# Designing a minibinder for adenylyl-sulfate kinase

The target is adenylyl-sulfate kinase: MKQKKVFVVWLTGVSGAGKSTLANLLKQQLDARGLRTYLLDGDTLRNGLNQDLGFSDADRRENIRRTAEVARLMMDAGFIVIAALISPFRDARSRARARFAPGTFIEVFVDVALEVAEARDPKGLYVLARQGAIPQFTGIGSAYENPLSPEVHVRTAETSPSECIATIMQKLPLDTDVGAP

The starting binder is: MKKISEMSPEELFRYAREYFEGDEGKIWFYEDLFFAVAAMPDASEEEKREILRRLLEFLKSLQ

Predicted structure:
């Protein structure tokens, strides 16, 4: 039986950074290669698996923990997993990473300056946060801790989605299943 | 009554809908994963069953 390489691509960054756009494009590219993928999107998860979680720091950590557990289970099933969620805390991302074998957790920092994300405000959430309607909104009422050593760092204000995907694809361990001894 | 460890994928699906009745989020999530796993062409039925069992047990642990 040929060994299948599975991994999780973990996209982290503030709201409005472009995580969902990149996650969906990445899934499309991997699917086109015949690879089996599963997407764990933070907004979708809050409508289902994480519907019971709020926005306290403890709930944000539990959100990360649950996402990592599902990712691990789906990888055991043979899926490449794409996880796209803010995941603002370094310690929680480190604990998530520790659940995966070395080389199988591909952290992607989807970087945008907060003022650029706020100017874009694609979901109207920054306006609501500034008005006090979302008291623990990440970046305004709660911290976002930039990754210190992500496998991939993309800046979406400066780089097109397709260029960002090309950069991400270069870091994925795809060639180990195709290449050779 | 059958134990979860003995249930077929179809029985696990039905069990999850009954167990999580009223919790549409968990039902929706389990169903989404169920269909993703069921569509795997190169996994045996036993492999599919074991994955679905583990996913169900994980969701139950969040109660």
């Amino acid at each position: 039986m040929k060994q299948k390489k599975v991994f999780v691509v973990w996209l982290t960054g503030v709201s409005g950074a472009g995580k969902s756009t990149l996650a969906n494009l990445l899934k499309q590219q991997l699917d086109a290669r015949g690879l089996r993928t599963y997407l764990l999107d933070g907004d979708t998860l809050r409508n289902g698996l994480n519907q019971d979680l709020g926005f306290s720091d403890a709930d944000r950590r539990e959100n990360i923990r649950r996402t990592a557990e599902v990712a691990r289970l789906m990888m055991d099933a043979g899926f490449i997993v794409i996880a796209a969620l803010i995941s603002p805390f370094r310690d929680a991302r480190s604990r998530a990473r520790a659940r995966f074998a070395p080389g199988t957790f591909i952290e992607v920092f989807v970087d945008v300056a907060l003022e650029v994300a706020e100017a874009r405000d694609p979901k109207g959430l920054y306006v609501l946060a500034r008005q006090g309607a979302i008291p623990q909104f990440t970046g305004i009422g709660s911290a976002y801790e930039n990754p210190l050593s992500p496998e991939v760092h993309v800046r979406t204000a400066e780089t097109s989605p397709s260029e960002c995907i090309a950069t991400i694809m270069q870091k994925l361990p795809l060639d180990t299943d195709v290449g050779a001894p | 009554m059958k134990k979860i460890s003995e249930m077929s994928p179809e029985e696990l699906f039905r069990y999850a809908r009954e167990y999580f009745e009223g919790d549409e989020g968990k039902i929706w999530f389990y169903e989404d994963l169920f269909f993703a796993v069921a569509a795997m062409p190169d996994a045996s039925e036993e492999e599919k069953r074991e994955i679905l069992r583990r996913l169900l047990e994980f969701l139950k642990s969040l109660q």

Nothing here has been assayed, and every structure and effect on binding is a model's prediction.

## M40Q

What does glutamine do in this binder loop?

Prediction: M40Q is predicted to bind better. Methionine rests against the target's R36, A77 and F79. Glutamine keeps the F79 contact and hydrogen-bonds to R36 and the A77 backbone, which likely explains the gain. This variant becomes the parent, the design on which further replacements are made.

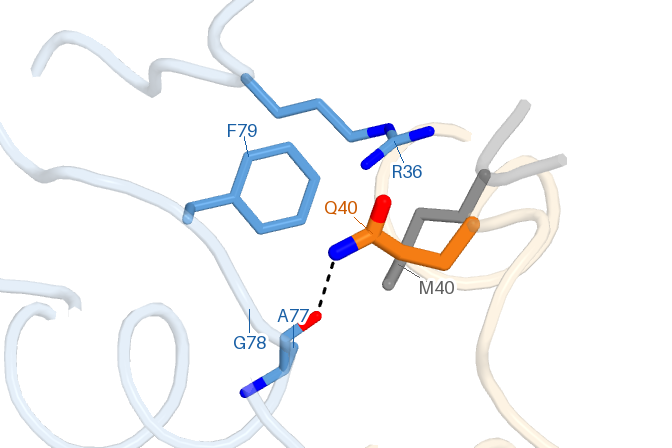
M40Q near R36, A77 and F79, with the old side chain gray, the new one orange and the target's residues blue. Here and below, any dashes link polar atoms that lie close in one sampled model; the text counts only contacts that most of the models share.

## F29Y

How does an added hydroxyl in helix 2 fare?

Prediction: Predicted affinity is much lower. Both rings touch the target's L45, L49 and V70, a greasy patch that probably offers the hydroxyl no partner. The binder's Q40 also loses the target's F79.

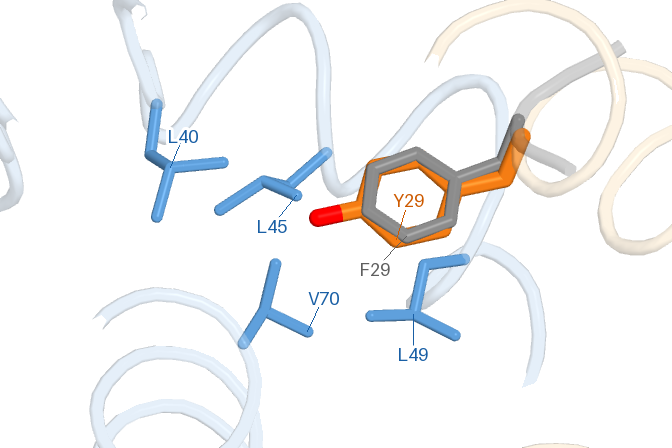
F29Y beside target L45, L49 and V70.

## L62H

What happens with histidine at the end of helix 3?

Prediction: The calculation strongly disfavors it. Histidine keeps leucine's contact with the target's R66 and adds a hydrogen bond to neighboring R65, so the contacts leave the loss unexplained.

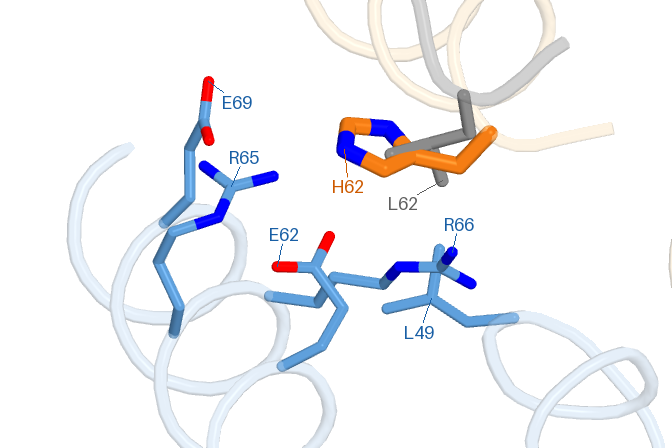
L62H with target R65 and R66.

## L62D

And aspartate at the same position?

Prediction: L62D is predicted to bind far worse, despite a salt bridge to the target's R66. With histidine also disfavored, leucine's nonpolar contact may be worth more here than a polar bond.

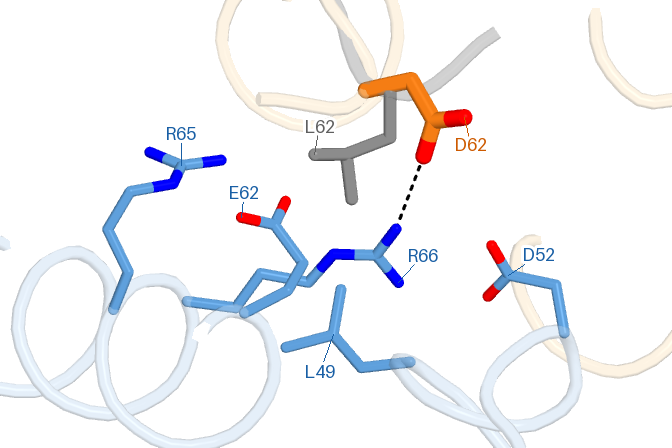
L62D with target R65 and R66.

## D32S

What does shortening this helix 2 side chain do?

Prediction: It is predicted to be harmless. Aspartate hydrogen-bonds to the target's Y38 while serine only grazes it, so that bond seems dispensable. The parent stays.

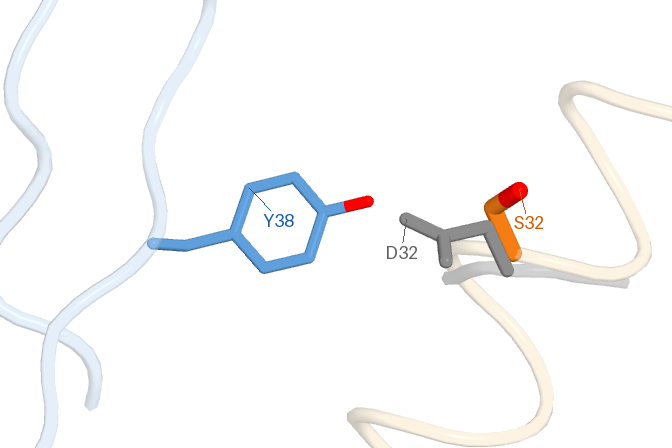
D32S next to target Y38.

## F58Y

How does tyrosine compare with phenylalanine in helix 3?

Prediction: F58Y badly underperforms in silico. The ring keeps the target's E69 and V70 but trades R66 for L73, perhaps shifting to accommodate the hydroxyl.

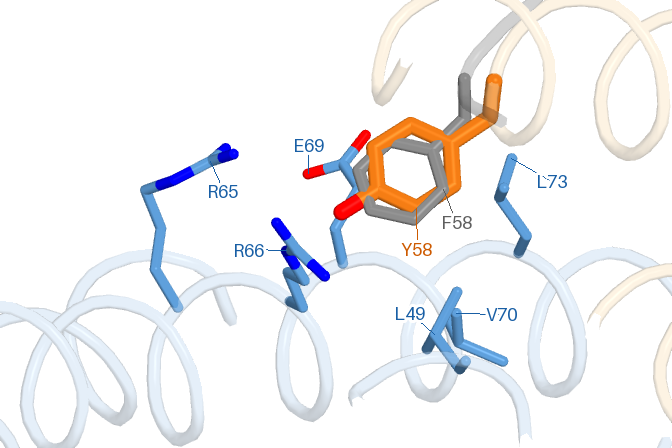
F58Y among target R66, E69, V70 and L73.

## F13L+D23N+D32S

What if D32S comes with replacements in helix 1 and the following loop?

Prediction: The trio is favored by the calculation and becomes the parent. Position 13 stays off the target, position 23 still only brushes its Q51, and S32 again gives up the Y38 bond. The binder's F29 and L55 newly reach the target's G48 and L73, respectively. D32S alone was neutral, and no single replacement can be credited.

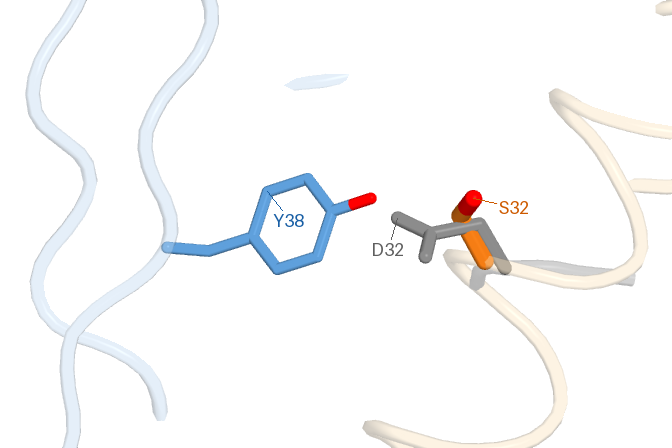
D32S, one of the three replacements, beside target Y38.

## D42W+F58W+L62A

What do two tryptophans and an alanine do?

Prediction: Predicted affinity is far lower, and the model cannot place the binder reliably. In the parent, D42 holds the target's K2, F58 lies against its R66, E69 and V70, and L62 meets R66. Which change matters most is unknown.

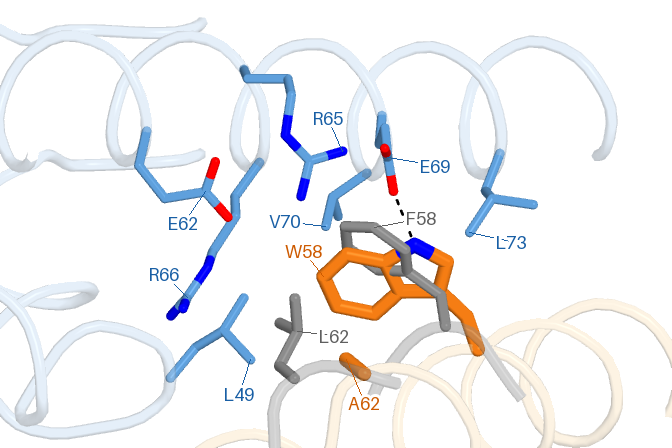
F58W and L62A near target R66, E69 and V70.

## Q40M

What does restoring methionine do in this parent?

Prediction: It is predicted to be very harmful. Methionine touches the target's R36, A77 and F79 but cannot reproduce glutamine's hydrogen bonds to R36 and the backbone of A77 and G78. This reinforces the case for those bonds.

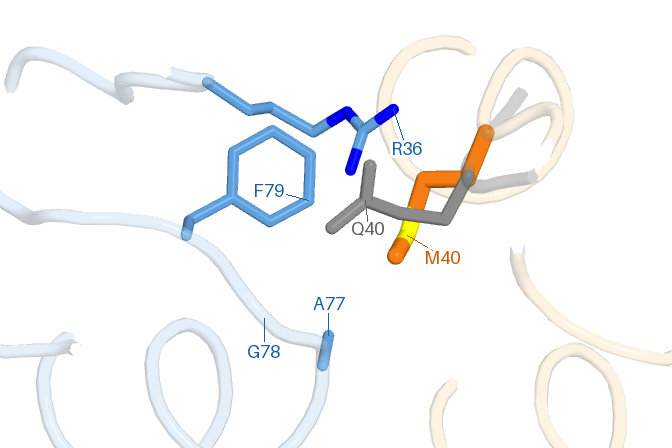
Q40M with target R36, A77, G78 and F79.

## G25S+F29L+L33A

How does helix 2 respond to one larger and two smaller side chains?

Prediction: This variant is predicted to bind much worse. S25 sits closer to the target's G48 and Q51, but L29 keeps only L49 from phenylalanine's broad patch, and A33 retains M74 while losing Y38 and V70. Thinner hydrophobic packing is a plausible cause, though the replacements are not separated.

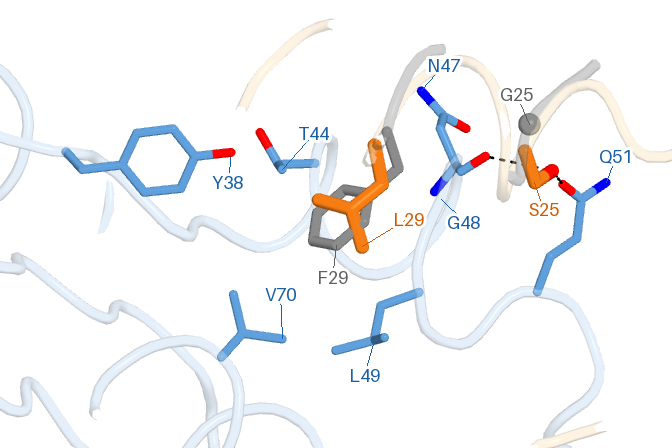
F29L and G25S near target G48, L49, Q51 and V70.

## G25Q+K26D+Q40W

What about polar replacements early in helix 2, plus tryptophan in the loop?

Prediction: The set is heavily disfavored by the calculation, and the binder shifts on the target. Q25 meets the target's G48, while D26 loses lysine's faint contacts. W40 leans on the target's R36 and A77 without glutamine's hydrogen bonds, one possible contributor among several.

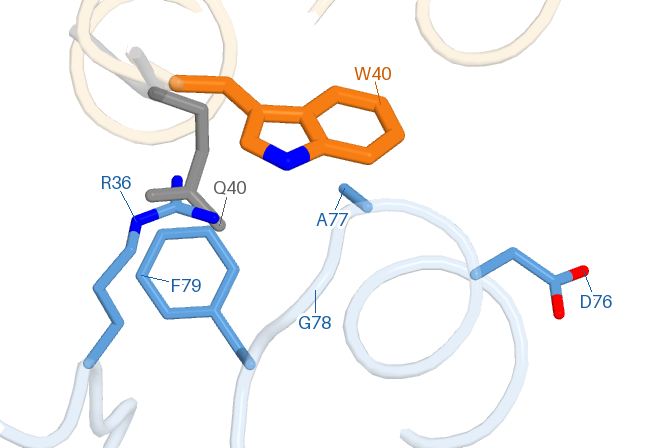
Q40W against target R36 and A77.

## L33Y+Q40E+L62V

How do tyrosine, glutamate and valine fare together?

Prediction: They underperform by a wide margin in silico. Y33 hydrogen-bonds to the target's L73 backbone but leaves Y38 and V70, and V62 still touches its R66. E40 forms a salt bridge with the target's R36 but loses the backbone bonds, as expected for a carboxylate with no hydrogen to donate. The blame cannot be apportioned.

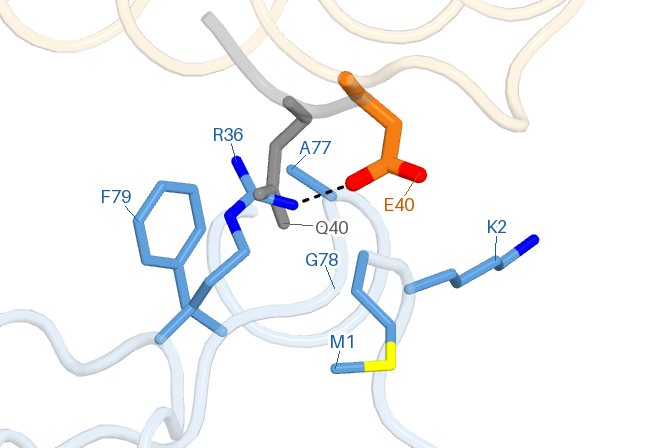
Q40E near target R36, A77 and G78.

## F29Y

Does tyrosine behave differently in the current parent?

Prediction: Again, predicted affinity is much lower. Phenylalanine here reaches the target's L40, T44, G48, L49 and V70, whereas tyrosine meets only L45 and L49. The patch appears to prefer a wholly nonpolar ring.

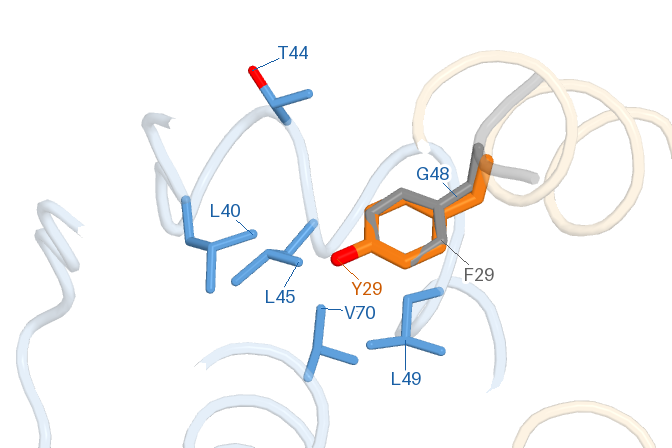
F29Y among target L40, T44, L45, L49 and V70.

## Q40N

What does a shorter amide do in the loop?

Prediction: Predicted affinity is about the same, and Q40 stays. Asparagine loses the target's G78 and F79 but preserves hydrogen bonds to R36 and the A77 backbone, suggesting that the amide matters more than its reach.

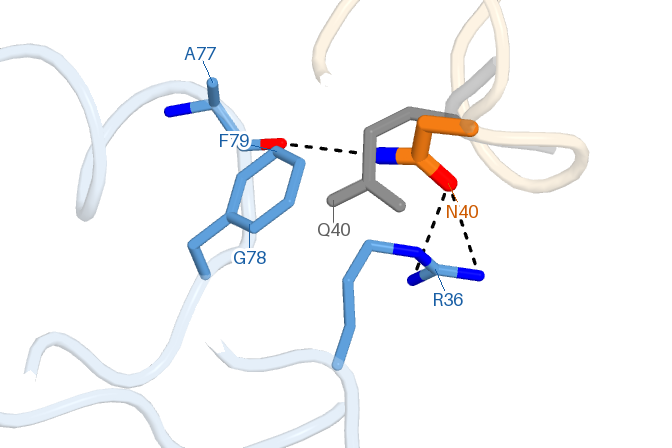
Q40N with target R36 and A77.

## L33N

How does an amide fare in the middle of helix 2?

Prediction: L33N is predicted to be severely harmful, and no dependable binding arrangement emerges. Leucine fits against the target's Y38, V70 and M74, where a polar group would probably shed water with little compensation.

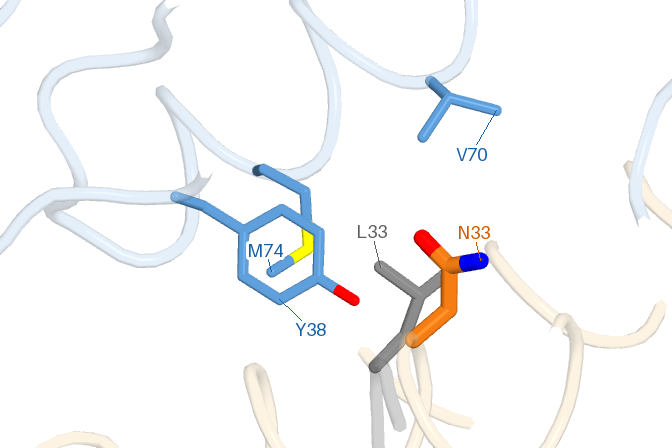
L33N laid onto the parent's pose, near target Y38, V70 and M74.

## D42R

What does reversing a loop charge do?

Prediction: The calculation is essentially indifferent. Aspartate's contacts with the target's K2 give way to arginine touching M1, and the binder's Q40 loses its bond to the target's R36. This edge seems tolerant, and D42 stays.

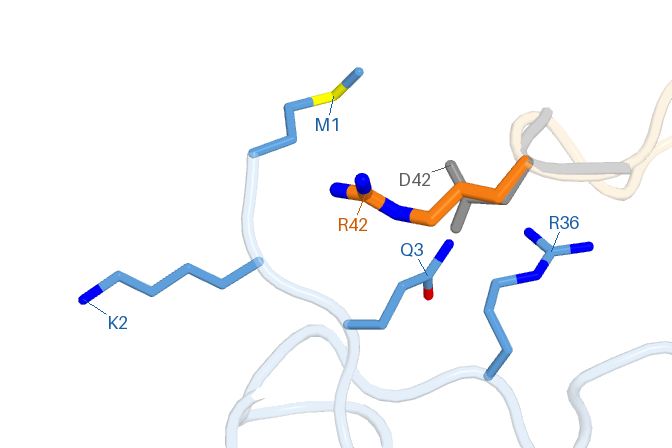
D42R near target M1, K2 and R36.

## W28D

What happens when helix 2 trades tryptophan for aspartate?

Prediction: The variant performs about equally in silico. Tryptophan lies on the target's T44 and aspartate makes no lasting contact, so the big ring apparently contributes little. The parent is unchanged.

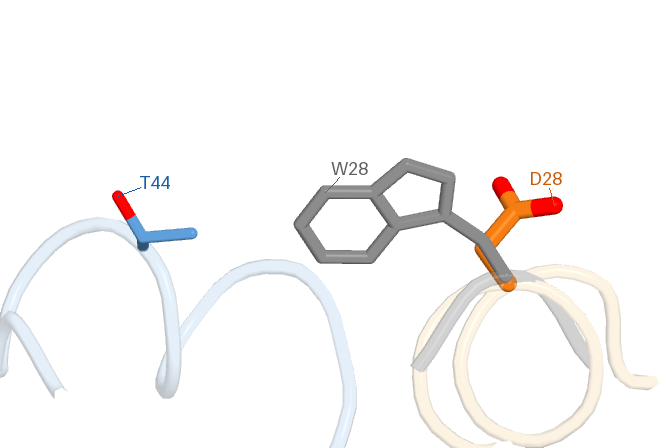
W28D beside target T44.

## K26M

And methionine for lysine near the start of helix 2?

Prediction: K26M is predicted to bind better and is kept. Both side chains only skim the target's G48 and Q51, with methionine also brushing L49. The binder's D42 gains a salt bridge to the target's R36, but that also appeared with the neutral Q40N, so the contacts do not clearly explain the gain.

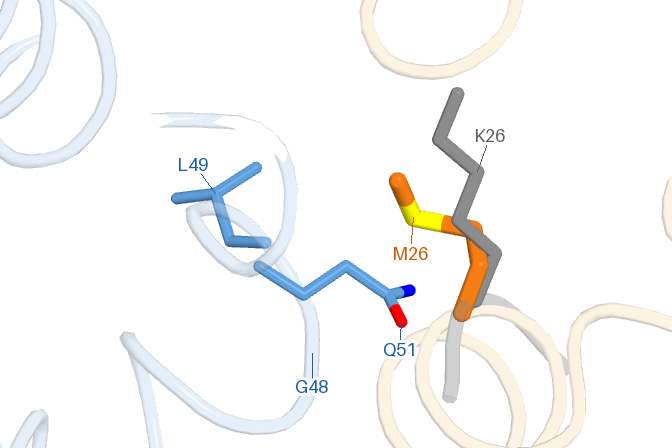
K26M near target G48, L49 and Q51.

## The final design

The best design carries F13L+D23N+K26M+D32S+M40Q and is predicted to bind far better than the start, with a confidently modelled interface.

Its sequence is: MKKISEMSPEELLRYAREYFEGNEGMIWFYESLFFAVAAQPDASEEEKREILRRLLEFLKSLQ

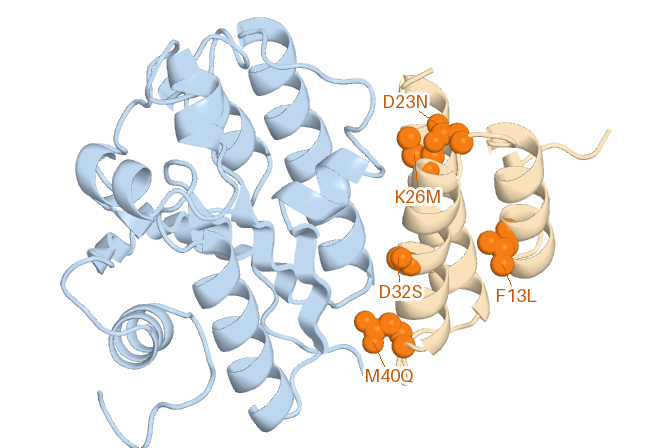
The final complex, with the target pale blue, the binder pale orange and side chains that differ from the start as orange spheres.

## What this target wants

The predictions favor a nonpolar core: binder F29 against the target's L40, L45, L49 and V70, and binder L33 against its Y38, V70 and M74. In helix 3, they favor F58 on the target's R66, E69 and V70, and L62 beside R66.

At binder position 40, they favor an amide, glutamine or asparagine, that can hydrogen-bond to the target's R36 and A77 backbone. Methionine is preferred to lysine at 26, while positions 28, 32 and 42 each tolerate the single replacement tried.

The calculations argue against tyrosine at 29 or 58, asparagine at 33, and histidine or aspartate at 62, even where the polar group gains a hydrogen bond or salt bridge.